Q: The target's only cysteine sits within the binding site, where a helix gives way to a loop. The target is an endonuclease domain-containing protein from Streptomyces, and the binder is an antibody Fv.

Target sequence: MRVPPRARAWLPLLDPRSGSPAETIARLRLHDAGLRPVAQATLRTASGRTLRPDFLFRAQGLVVEVEGYTFHGTRDAHASDLRRFNELQSCPEVRRILRFTATEVFRNPDRFVAEVRAALAELEG

Starting design: VH: QVQLQESGPGLVKPSQTLSLTCSFSGFSPSRHHMDFGWIRQPSGKGLEWLAHIDGFGYIDYNPSLKSRLTISKDTSKNQVSLKITSVTAADTAVYFCAHDVHVRFAFAYWGQGTLVTVSS VL: DIQMTQSTSSLSASVGDRVTITCRASQSVSDKLNWYQQKPGKAVKLLIYYASKLQSGVPSRFSGSGSGTDYTLTISSLQQEDFATYFCQQSMGLSATFGQGTKLEIK

Predicted starting complex, target first:
């Protein structure tokens, strides 16, 4: 398969384990903005379980989650989504979680990036 | 700038449902994802967390009271509501609405509180 | 499930004193520990979040320290307006839990 030269800079970002289309777009937009979340991050909960956040900025303790992959389609009613969110909150490394819908990432990517930047800035210091 | 104001019935009879509303203003929902909690304080006693709702609609309840609590949010009206069913005298307290920032449950902004008395 | 204990329920001090208030958790809260001030007739005020971060608008004489299960709020030079009740609160678990409070009174 032949890849155009400009697309080659994006090949490390096209991780087949990344999940939803919205998560893929979110990763590309963060990268274009010069932001570098930890690749293939894992977290340990207080109980010792391993979780895989969509995005982790480890130095600041910021988790970013995008609808679909993390919340199994809907956020309002799923007990498993509530359990995942609560387990992320219980991770010693996690100081803040930002959550975005697929719509927010697709239709307002500049605001998505701006909110991530603002959270990182607040956590530094 | 950030403002929270509770309103409630003042007096409720035992076994009835207590309904509380928190009106909020002064911040953007998208910036904070609109995270709110309810806390109460019986006269002369400490603070007791009741419920929390976040900007995505995820809800946590105090497990000792969970079966009696319902929290909801109406962003079009800038309101967060709490219902407590089957009230008793033990539910007499000042009820606070609060908004958490920075980390979950770090309640940076509080309303002034509203007293609810459960009495026959 | 996570119990927060403030072993001192009441503490007397004078203006200018250095005051220390302690809080102990039944298990590690990994610095997810907040401090609040409450005065009669006033809104509850967040002082410290994440164990040691100062909330905007809070005077620098307030500081927080500690780790794991043991946390401390310090007022470096007590002022007249600092007489109040102080609560610690954990945000590590699935529920928020407050300590019983420490009332700081004029000696």

How should I read the edits and their effects?

A: Every structure and outcome here comes from computation, and none has been checked by experiment. H: and L: mark the binder's heavy and light chains, while target residues have no prefix. Numbering runs sequentially along each chain. Each variant is compared with the working design, the best so far.

Q: L:K32 in CDR-L1 hydrogen-bonds to the backbone of that cysteine, C91, and of Q89 and V94. Does the L:K32Y variant still hold onto the target as well as before?

A: No, it is predicted to hold on far less well, and no reliable bound structure emerges. Lysine's slim, charged tip can serve several backbone carbonyls at once, which a bulky, neutral tyrosine probably cannot.

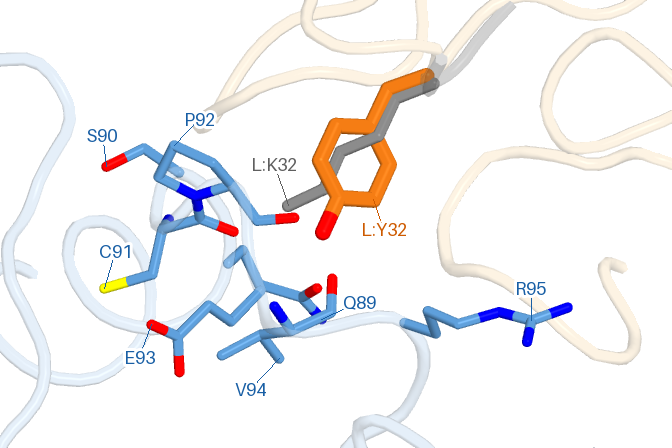
L:K32Y is laid onto the working design's pose beside Q89 through R95, with the old side chain gray, the new one orange and target residues blue. Each close-up shows one of several predicted models, with close polar atoms joined by dashes; some don't hold up in repeat predictions, and the text doesn't count them.

Q: H:S28 in CDR-H1 has no steady contact with the target. Would H:S28W be a step backward?

A: No, the prediction is more like standing still. Tryptophan finds no lasting partner either, so its extra surface seems to go unused. Serine stays.

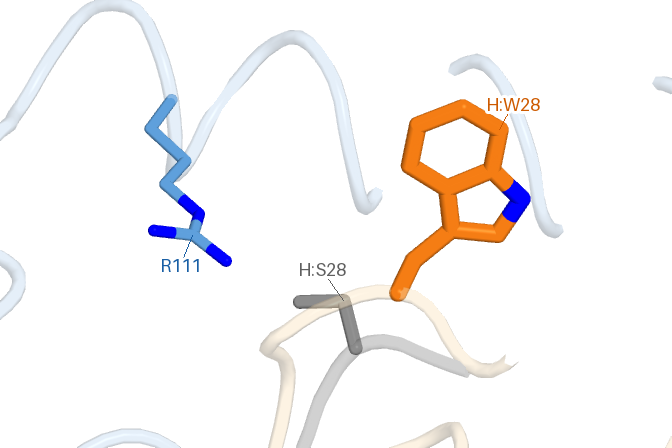
H:S28W is shown with target R111.

Q: H:Y58 in CDR-H2 rests against D81, L82 and R99. How does H:Y58F alter the way the binder recognises the target?

A: Predicted recognition is essentially unchanged. Phenylalanine lies against L82 and F85, suggesting that the hydroxyl is dispensable beside this nonpolar patch of helix. The working design keeps tyrosine.

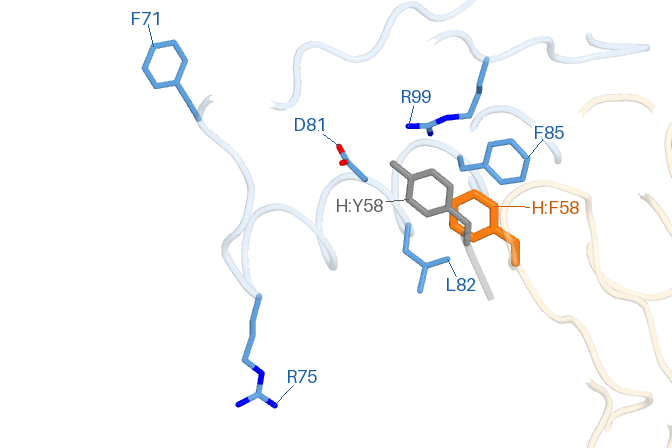
H:Y58F is shown among target residues including D81, L82, F85 and R99.

Q: H:H102 in CDR-H3 hydrogen-bonds to E122. Does the H:H102F variant hold on as well as before?

A: Yes, about as well in the model. Phenylalanine leans on E122 and hydrogen-bonds to R96 through its own backbone, while H:H32 comes against R99. These contacts may offset the lost histidine bond, but the edit is not carried forward.

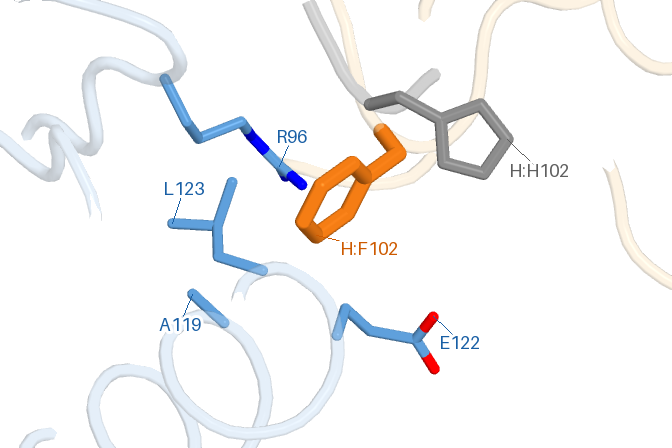
H:H102F is shown with target R96, A119, E122 and L123.

Q: H:G55 in CDR-H2 makes no consistent target contact. Would H:G55N set the binder back?

A: Yes, predicted binding worsens sharply, leaving no trustworthy pose. Target contacts do not explain this. Perhaps the loop needs glycine's backbone freedom or has no room for a side chain.

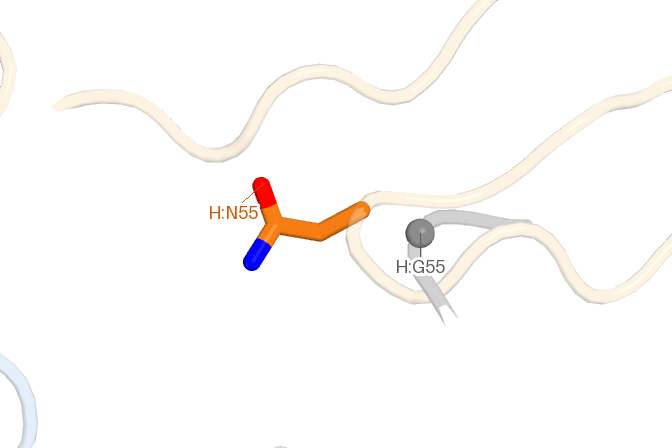
H:G55N is shown with no target residue near enough to draw.

Q: L:M92 in CDR-L3 sits against S90 and P92. What does L:M92L do to recognition?

A: Computed recognition stays about the same. Leucine touches S90 but no longer P92, so methionine's longer reach appears to add little. The edit is set aside.

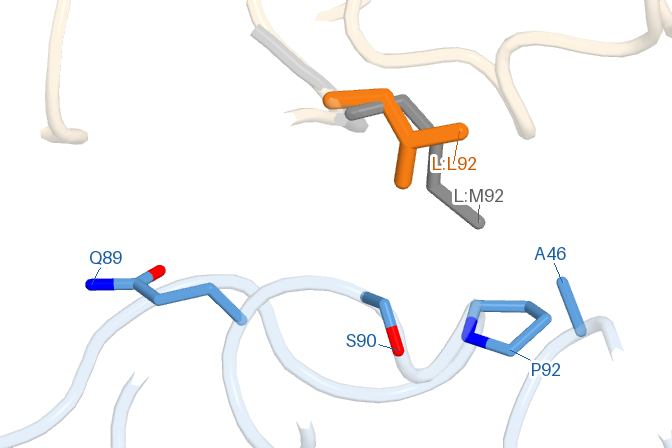
L:M92L is shown with target A46, Q89, S90 and P92.

Q: Back to L:K32 and its bonds to the backbone of Q89, C91 and V94. Does L:K32Q keep the same hold?

A: No, the expected hold is much weaker, and the complex cannot be placed with confidence. Glutamine is slender and can donate hydrogen bonds, but it is shorter than lysine and neutral. Together with the tyrosine result, this suggests that the carbonyls at the helix end favor lysine's charge and reach.

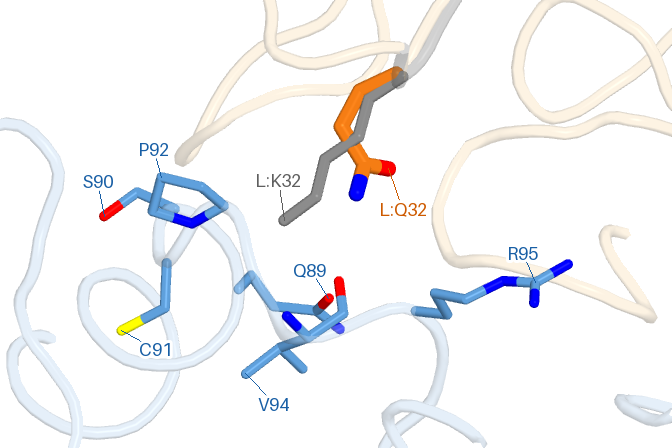
L:K32Q is laid onto the working design's pose near target Q89, C91, P92 and V94.

Q: L:K53 in CDR-L2 lies close to R95, another positive charge. Would L:K53Q be a step backward?

A: Yes, modelled binding worsens, with no dependable structure to inspect. Removing a like charge should ease repulsion, so that contact alone does not account for the result.

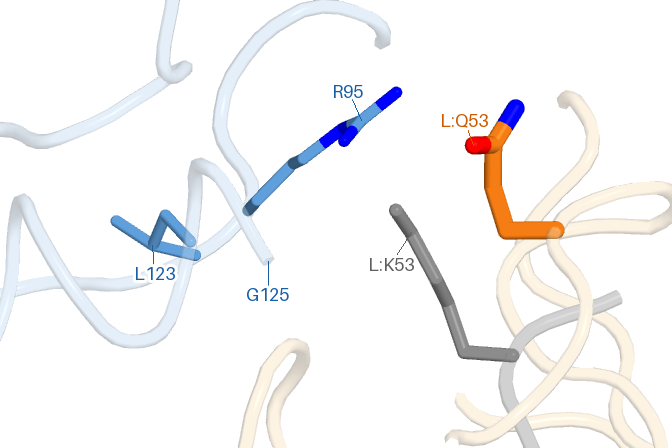
L:K53Q is shown with target R95, L123 and G125.

Q: H:G57 in CDR-H2 has no regular partner on the target. How does H:G57A affect recognition?

A: It is much the same in the prediction, and alanine gains no steady contact. This position apparently has room for a methyl group but no use for it, so glycine remains.

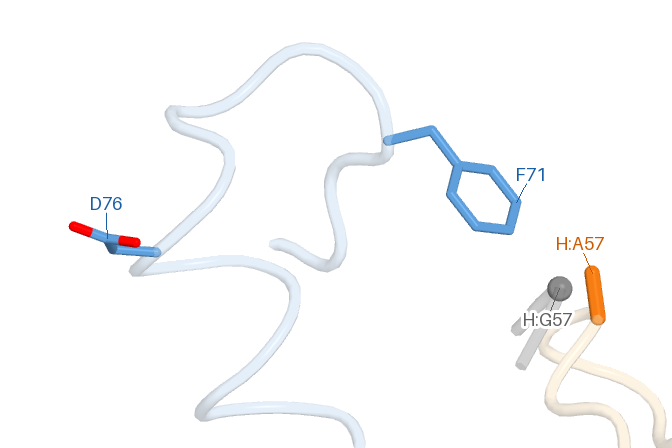
H:G57A is shown with target F71 and D76.

Q: L:K53D reverses the charge of that lysine near R95. Does this variant hold on as well as the working design?

A: No, it is predicted to hold on less well, and its contacts are uncertain. Since both neutral and acidic replacements lose ground, the lysine may do something useful that outweighs any repulsion, perhaps involving the target's nearby C-terminal end.

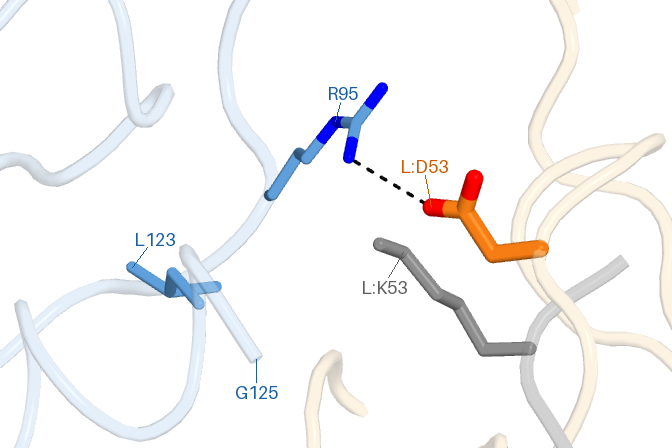
L:K53D is shown with target R95, L123 and G125.

Q: H:R104 in CDR-H3 lies against F85 and Q89 and hydrogen-bonds to N86. Would H:R104G be a setback?

A: Yes, a large one for predicted binding, and no convincing pose is found. Glycine removes the long side chain that spans this helix face and may also loosen the loop. Either effect could contribute.

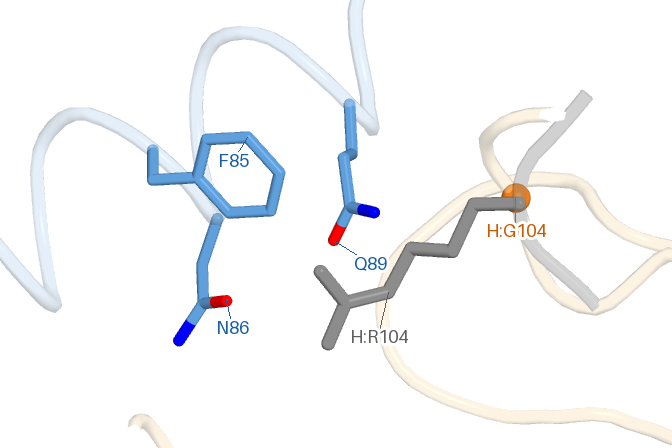
H:R104G is shown with target F85, N86 and Q89.

Q: H:Y58 still touches D81, L82 and R99. How does H:Y58E change recognition?

A: Hardly at all, by the prediction. Glutamate contacts L82 and F85 and forms a salt bridge with R99, which may compensate for the missing ring. The position looks tolerant, and tyrosine again stays.

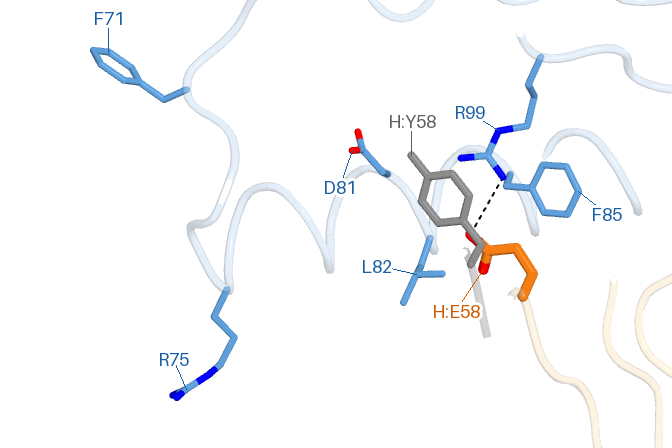
H:Y58E is shown among target residues including D81, L82, F85 and R99.

Q: L:S30 in CDR-L1 nestles against P92. Is the hold as good with L:S30T?

A: No, the computed hold is weaker, and the bound arrangement is unclear. Threonine keeps the hydroxyl but adds a methyl branch, which may crowd the rigid proline.

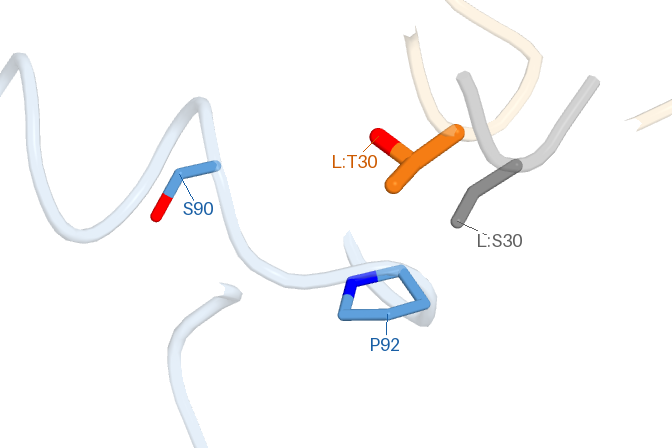
L:S30T is shown with target S90 and P92.

Q: On the other chain, H:S30 in CDR-H1 hydrogen-bonds to R111. Would H:S30E be a step backward?

A: Yes, binding is expected to worsen. Glutamate could in principle pair with R111, but no reliable structure supports that. It may be too long for the spot, or be repelled by nearby E115.

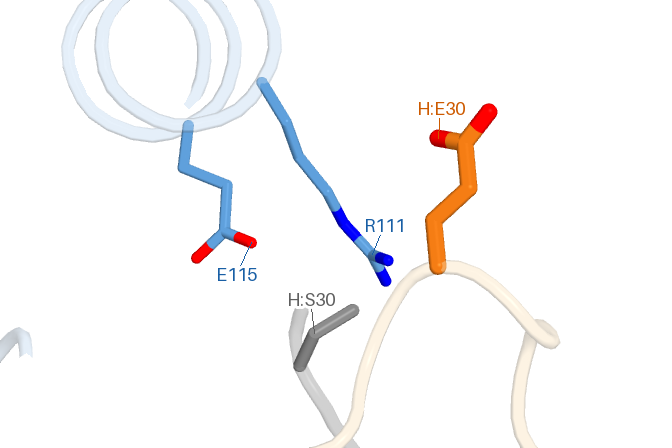
H:S30E is laid onto the working design's pose beside target R111 and E115.

Q: H:V103 in CDR-H3 rests on R95. How does H:V103D alter recognition?

A: Predicted recognition improves greatly, and this variant becomes the working design. Aspartate stays against R95 and adds a salt bridge to it, probably because it supplies an opposite charge at roughly valine's size. Elsewhere, H:H32 meets E115, the backbone of H:V101 hydrogen-bonds to R96, and H:H102 bonds to the backbone of E122. Some of the gain may therefore come from a wider settling of the interface.

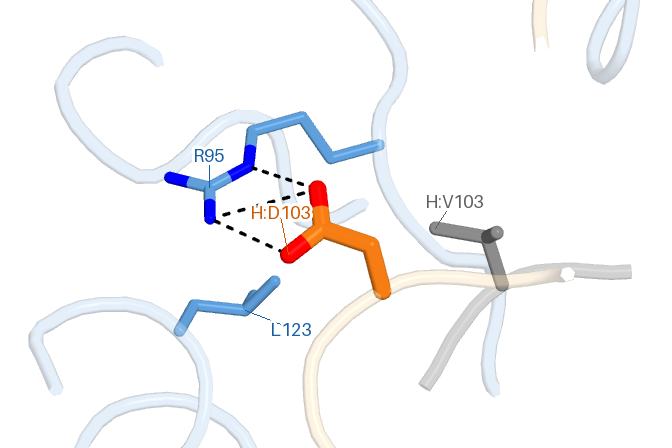
H:V103D is shown with target R95 and L123.

Q: In this working design, H:F56 in CDR-H2 lies against R99. With H:F56Y added, does the binder hold on as well as before?

A: Yes, and even better in the prediction, so the edit is kept. Tyrosine contacts both L98 and R99 and hydrogen-bonds to the backbone of R99, while H:H33 gains a hydrogen bond to E115. The added hydroxyl likely ties the ring to this strand without sacrificing its packing.

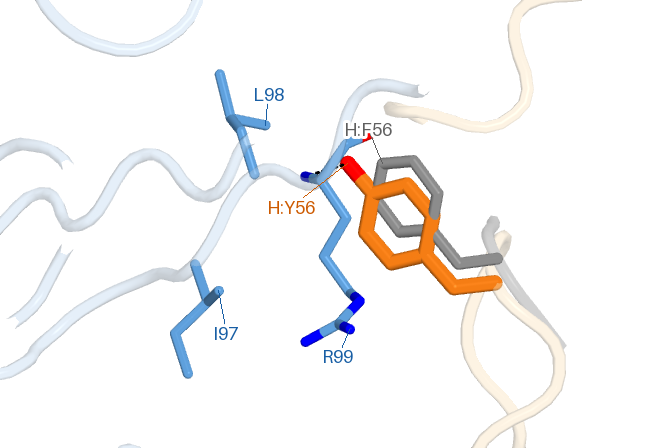
H:F56Y is shown with target I97, L98 and R99.

Q: Which design comes out best overall?

A: The one carrying H:V103D and H:F56Y. It is predicted to bind far better than the starting design, and its interface is modelled with confidence.

Final design: VH: QVQLQESGPGLVKPSQTLSLTCSFSGFSPSRHHMDFGWIRQPSGKGLEWLAHIDGYGYIDYNPSLKSRLTISKDTSKNQVSLKITSVTAADTAVYFCAHDVHDRFAFAYWGQGTLVTVSS VL: DIQMTQSTSSLSASVGDRVTITCRASQSVSDKLNWYQQKPGKAVKLLIYYASKLQSGVPSRFSGSGSGTDYTLTISSLQQEDFATYFCQQSMGLSATFGQGTKLEIK

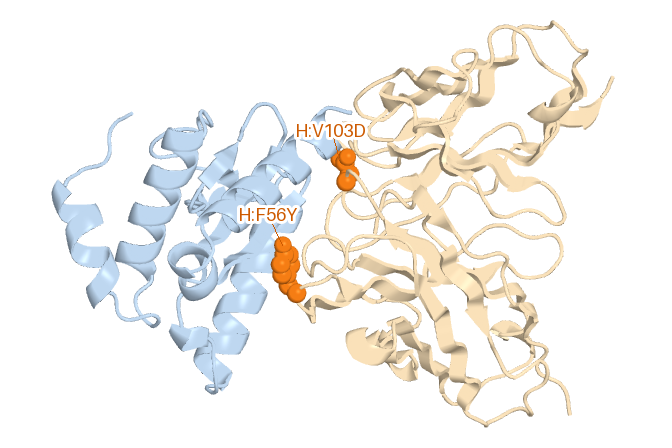
The whole final complex has the target in pale blue, the binder in pale orange and the side chains from H:V103D and H:F56Y as orange spheres.

Q: So what does this target want from a binder?

A: The predictions favor a short acidic side chain at H:103 to pair with R95, and a hydroxyl-bearing ring at H:56 to engage the strand at L98 and R99. They favor keeping L:K32, which ends up bonded to the backbone of C91, P92 and V94, and the long H:R104 against Q89. Lysine is also preferred at L:53, where it reaches the backbone of E124 in the final model. CDR-H1 adds polar contacts, including H:R31 with E104 and both H:S30 and H:H33 with E115, though of these only H:S30 is probed by an edit.

H:28, H:57, H:58, H:102 and L:92 accept the replacements tried without clear gain. The predictions argue against asparagine at H:G55, threonine at L:S30 and glutamate at H:S30, so the small residues there are best retained. They also caution against choosing a charge from one neighbour alone: an acid near a target arginine helps at H:103 but hurts at L:53 and H:30.